# A nanobody against a Burkholderia DUF1064 domain-containing protein

Target sequence: RSRWFHLIQLQAAGVIRNLQLQVPFVLTDRKQRDDGTWERASKYVADFVYIDVATGKQVVEDVKSAATRKNRTYIQKRKQMLEKYDITIKEV

Starting nanobody (VHH): EVQLVESGGGLVQAGGSLGLSCSASGLLFSFSEMGWYRQAPGKQREFVARIRANGKIDYADTVKGRFTISRDNAKNTVYLQMNSLKPEDTAVYYCSSIDPSGEDYWGQGTLVTVSS

Computed backbone of the complex, before any changes:
Amino acid sequence: RSRWFHLIQLQAAGVIRNLQLQVPFVLTDRKQRDDGTWERASKYVADFVYIDVATGKQVVEDVKSAATRKNRTYIQKRKQMLEKYDITIKEV
Amino acid sequence: EVQLVESGGGLVQAGGSLGLSCSASGLLFSFSEMGWYRQAPGKQREFVARIRANGKIDYADTVKGRFTISRDNAKNTVYLQMNSLKPEDTAVYYCSSIDPSGEDYWGQGTLVTVSS
């Protein structure tokens, strides 16, 4: 898969900067249930985060197939990313 | 490494105004919650204001209508404009951050003294 390689080339060319891989975003914090047990935090792990140099904007990017884009778990996390962080994920 | 550096503290007379800023580096700034806390001598650190990644703002009741938090994501800077200052506002003011991974970061603080 070549997306990582392409992003490395874009960074070398100065088109993007601060490329990071596998970046976690907390969606819901851990919380104690009525019985004293703990609900784990939920997270979305983005494939790539970088800054687009031309716009100065931070970009959250994820490599998704058409089938994966329709996955209910992904769709829920996508909605939470928009609600909590005001992030529209760039799906490639 | 994450660094939060406050500036703008000083001595001001009651009824006056003062603007604080906090420069951040090493942080996914636009995706982080930024905030201000303060600590007066002999007291616990208390919440002042926060601005979330989605732009939602909360203030402590004691500062509502007098203080304004804002952020400039292009400059990785959060601001606290303090108007109608009272002697009770005298404290060390700390910039704070919660990054997307849930990690807390704190600046070293800037002293604000409000004389009567």

The site on this Burkholderia protein spans strand residues V23 to V26, V49, Q58 and V60, helix residues E83 to Y85, and loop residues Q20, D86 and I87. Numbering is sequential along each chain, without an antibody scheme. Every structure and outcome here is computed rather than measured.

Each variant is compared with the baseline, the best design up to that point. All substitutions are in the binder.

## CDR3 and CDR1 along the strands

Binder G102, in CDR3, only grazes target V26. What does G102->Y do?

Result: It is expected to hurt binding greatly, and no reliable pose emerges. The position probably has too little room for an aromatic ring.

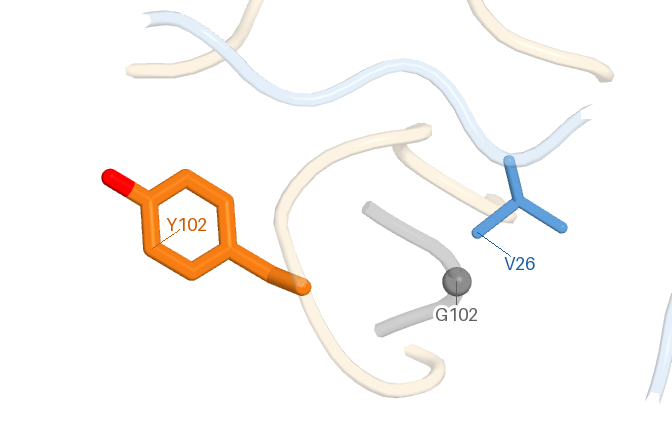
G102->Y laid onto the baseline pose near V26, with the old residue gray, the new side chain orange and target residues blue. In every panel, a dashed line is a polar contact in that particular model; the text counts only contacts that most of the models share.

Binder L28, in CDR1, brushes target Q20, V23, V49 and Q58. How does L28->I fare?

Result: The swap is expected to hurt, leaving the placement uncertain. Isoleucine is similarly hydrophobic but branches closer to the backbone, which may suit this loop less well.

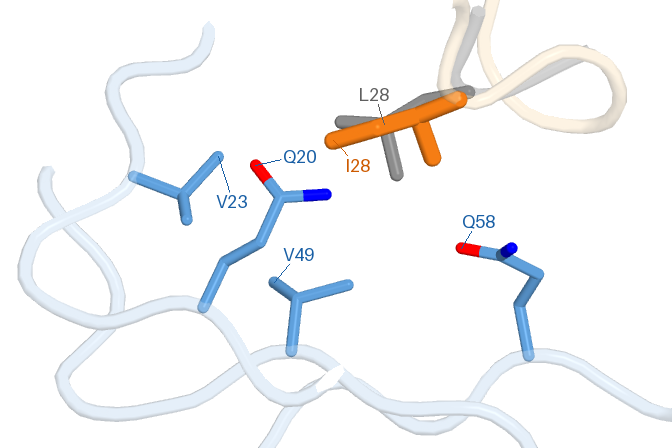
L28->I with target Q20, V23, V49 and Q58.

## CDR2 and CDR3 between helix and strand

Binder N54, in CDR2, hydrogen-bonds to the backbone of target E83. Binder P100, in CDR3, rests against target F25 and Y85 and pairs backbone to backbone with V26. What follows from N54->K + P100->S?

Result: Together they are expected to hurt badly, with no dependable pose. Lysine may lose the short hydrogen bond and serine offers the rings little surface, but the effects cannot be separated.

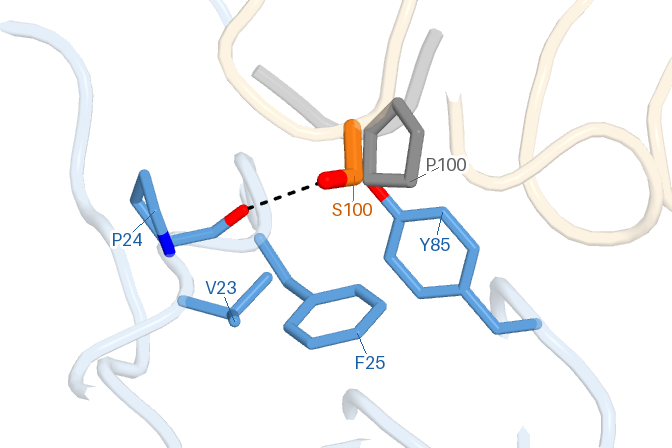
P100->S with target V23, P24, F25 and Y85.

What if N54->W alone replaces the binder asparagine that bonds to target E83?

Result: This is expected to hurt severely, and the binder cannot be placed with confidence. A compact polar group probably fits against the helix backbone better than a large ring.

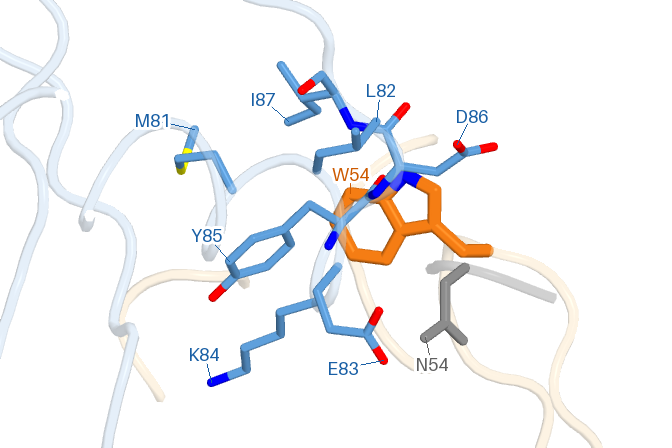
N54->W laid onto the baseline pose, beside target M81 to I87.

And P100->Q, changing the binder proline that lies against target F25 and Y85?

Result: It is expected to help and becomes the baseline. Q100 keeps the ring contacts and the pairing with V26. Its side chain now hydrogen-bonds to the backbone of target P24, and its backbone to Y85. Elsewhere, binder L28 settles against target V49, while binder S30 loses a hydrogen bond to target Q58. The gain likely comes from hydrogen-bond donors that proline lacks.

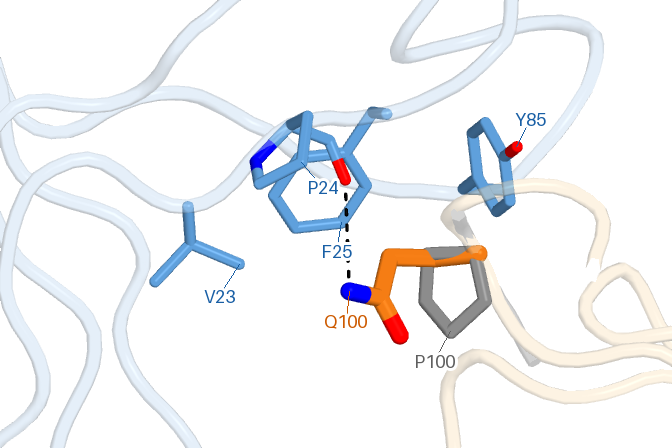
P100->Q with target V23, P24, F25 and Y85.

Binder A53, in CDR2, sits against target Y85. What is the effect of A53->L?

Result: The substitution is expected to hurt greatly and yields no trustworthy pose. Alanine's methyl group may already fill the space beside the ring.

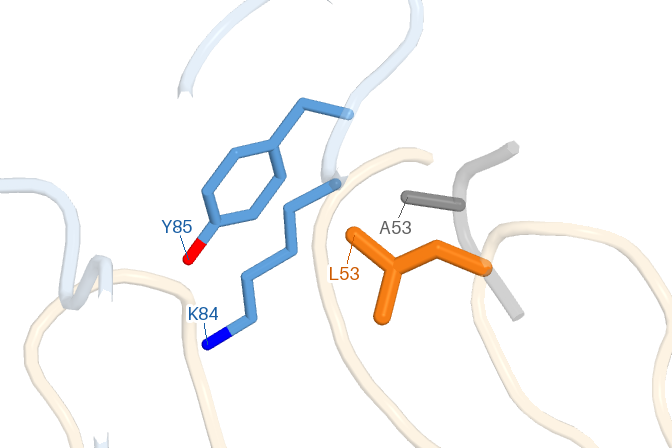
A53->L with target K84 and Y85.

## The rim of the site

Binder S30, in CDR1, now only skims target Q58. What does S30->T bring?

Result: Little change is expected, so the baseline stays. Threonine's contact is just as faint, suggesting that its extra methyl group finds neither a partner nor an obstacle.

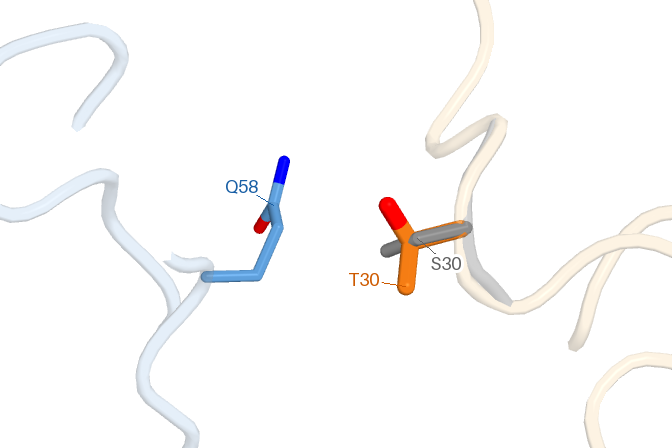
S30->T with target Q58.

Binder D104, in CDR3, has no lasting contact with the target. How does D104->T compare?

Result: It is expected to help and is carried forward. T104 makes no lasting contact either, so contacts do not explain the gain. Removing a negative charge or altering the loop's shape might contribute.

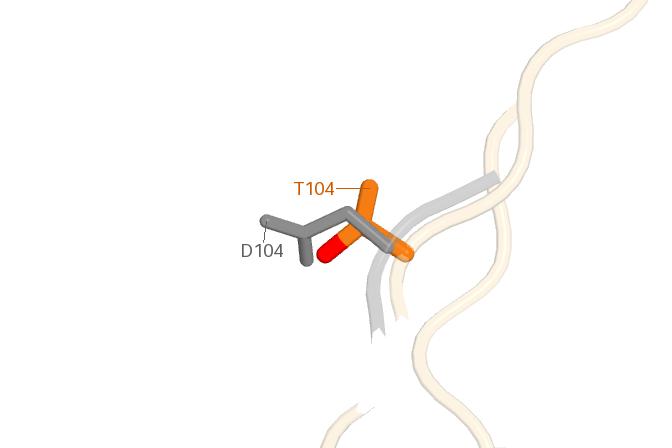
D104->T, with no target residue near enough to draw.

Binder L28 leans on target V49, and binder G102 grazes target V26. What happens with L28->G + G102->I?

Result: The pair is expected to hurt heavily, and the pose becomes unreliable. Glycine removes a hydrophobic contact, while isoleucine adds bulk where tyrosine fared poorly. Either or both could be responsible.

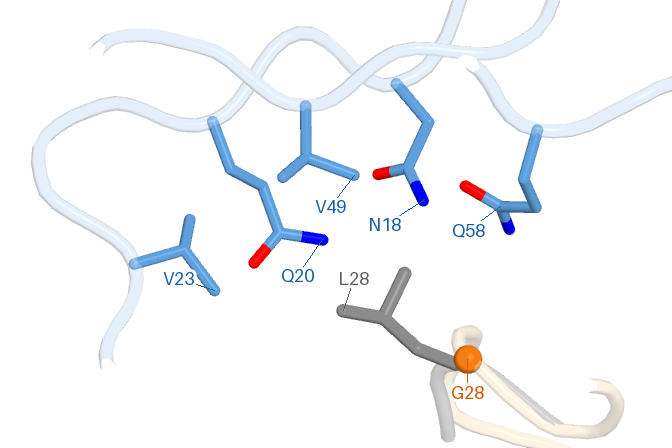
L28->G laid onto the baseline pose, with target N18, Q20, V23, V49 and Q58.

## Around the target's F25 and Y85

Binder F31, in CDR1, nestles among target F25, Q58, V60 and I87. What does F31->R do there?

Result: It is expected to hurt greatly, with no convincing placement. This largely hydrophobic patch probably suits a flat, nonpolar ring and offers little to compensate a buried charge.

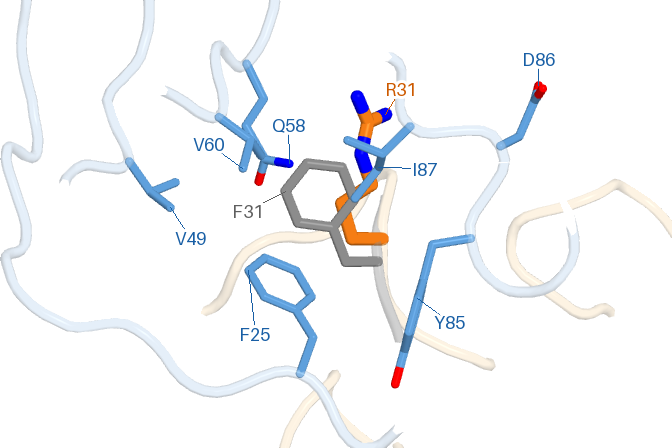
F31->R with target F25, Q58, V60, I87 and their neighbors.

Next door, binder S30 still skims target Q58. What about S30->R?

Result: Binding is expected to stay about the same, and serine is kept. R30 hydrogen-bonds to the backbone of target Y85 and D86, but binder Q100 loses its backbone bond to Y85. Gain and loss may cancel.

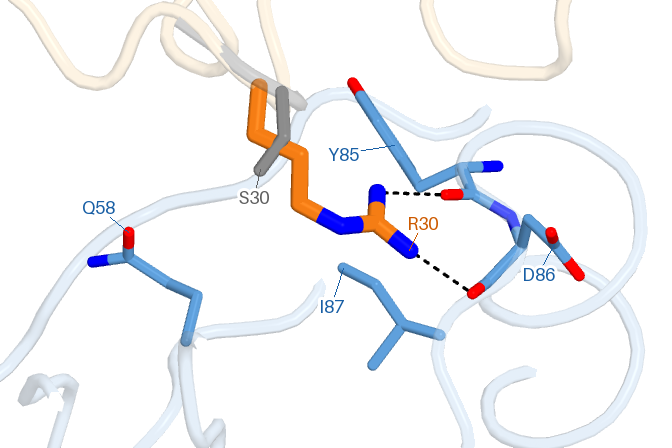
S30->R with target Q58, Y85, D86 and I87.

Binder A53 touches target Y85. Binder Q100 lies against target V23, F25 and Y85 and hydrogen-bonds with P24, V26 and Y85. How does A53->D + Q100->E fare?

Result: The combination is expected to hurt badly, and no clear pose is found. Aspartate puts charge against a ring, and glutamate normally cannot donate a side-chain hydrogen bond to the P24 backbone. Neither is tested alone.

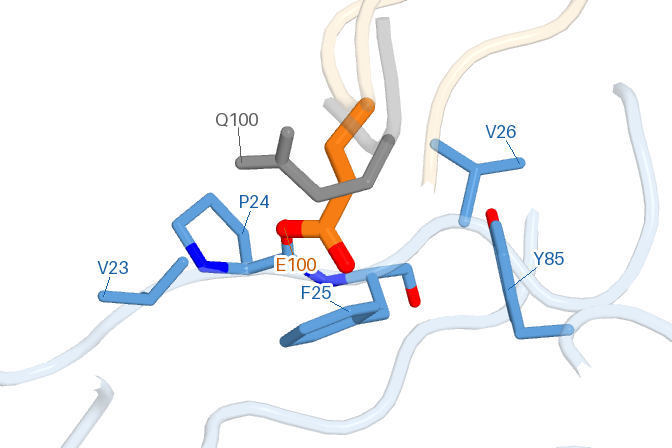
Q100->E laid onto the baseline pose, with target V23 to V26 and Y85.

What does Q100->E + G102->W do to the binder's contacts along target V23 to V26?

Result: These substitutions are expected to hurt severely, leaving the pose in doubt. Glutamate is again a suspect, but tryptophan could be enough by itself, given the result for tyrosine at 102.

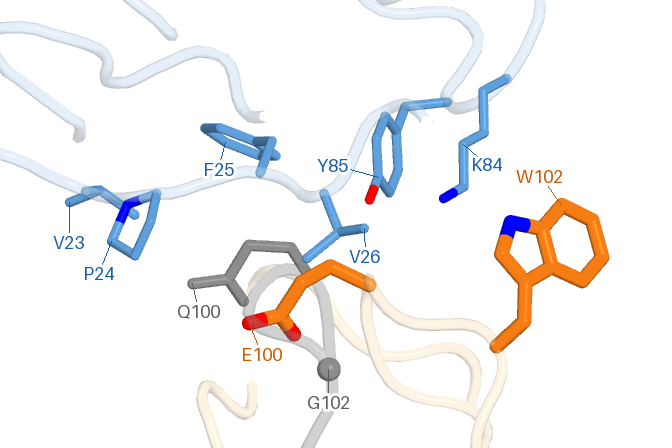
Q100->E + G102->W with target V23 to V26, K84 and Y85.

Binder F31 and Q100 both press against target F25. What is the outcome of F31->V + Q100->I?

Result: This variant is expected to hurt greatly and cannot be positioned reliably. Valine likely underfills the hydrophobic patch, and isoleucine has no amide to offer target P24. Their separate costs are unknown.

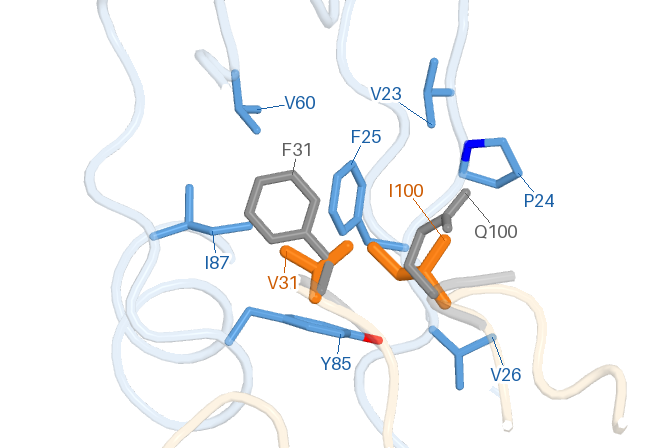
F31->V + Q100->I laid onto the baseline pose, with target V23 to V26, V60, Y85 and I87.

## The flanks of CDR2 and CDR3

Binder G55, in CDR2, has no persistent target contact, and binder S101, in CDR3, brushes target P24 and V26. What comes of G55->R + S101->A?

Result: The pair is expected to help, and both join the baseline. R55 remains out of steady contact and A101 touches the same residues lightly. Contacts offer no explanation, and neither substitution can be credited alone.

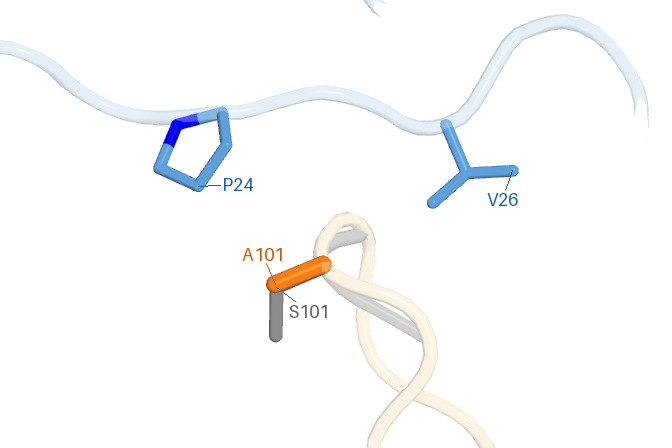
S101->A with target P24 and V26.

Binder G102 still grazes target V26. How does G102->A compare?

Result: No appreciable change is expected, so glycine stays. A102 sits more firmly against V26. A methyl group apparently fits here, whereas every variant with a larger side chain fared poorly.

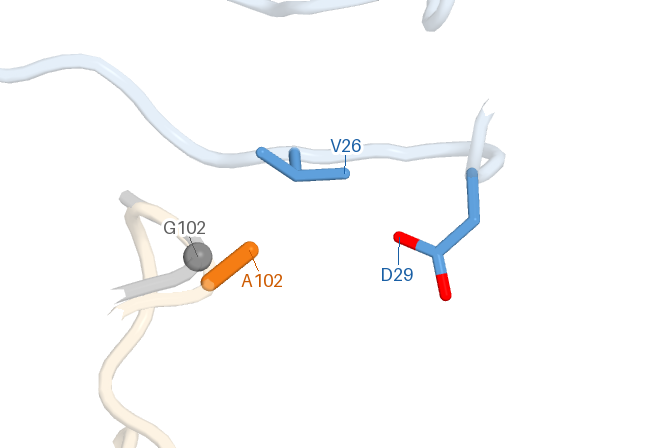
G102->A with target V26 and D29.

## The complex as a whole

The best design carries P100->Q + D104->T + G55->R + S101->A. It is predicted to bind far better than the start, though confidence in its interface is only moderate.

Final sequence: EVQLVESGGGLVQAGGSLGLSCSASGLLFSFSEMGWYRQAPGKQREFVARIRANRKIDYADTVKGRFTISRDNAKNTVYLQMNSLKPEDTAVYYCSSIDQAGETYWGQGTLVTVSS

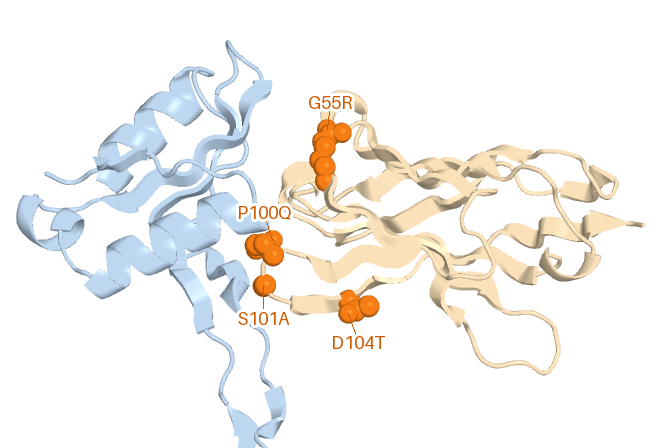
The final complex, with the target pale blue, the binder pale orange and side chains that differ from the start as orange spheres.

## What this target asks of a binder

The predictions favor an interface built around target F25 and Y85. Binder position 31 suits an aromatic ring against target F25, V60 and I87. Binder position 100 suits glutamine, which lies against both target rings and bonds to the P24 backbone while its main chain pairs with V26.

Around these, the predictions favor binder L28 against target V49, a small A53 against target Y85, and a compact, polar N54 that bonds to the target's E83 backbone and touches K84. Binder position 30 tolerates serine, threonine or arginine. Binder T104 and the R55 and A101 pair are favored without a clear structural reason.

The predictions argue against bulk at binder positions 53, 54 and 102, isoleucine at 28 and arginine at 31. Serine, glutamate and isoleucine at 100 also look risky, though each appears only alongside another substitution.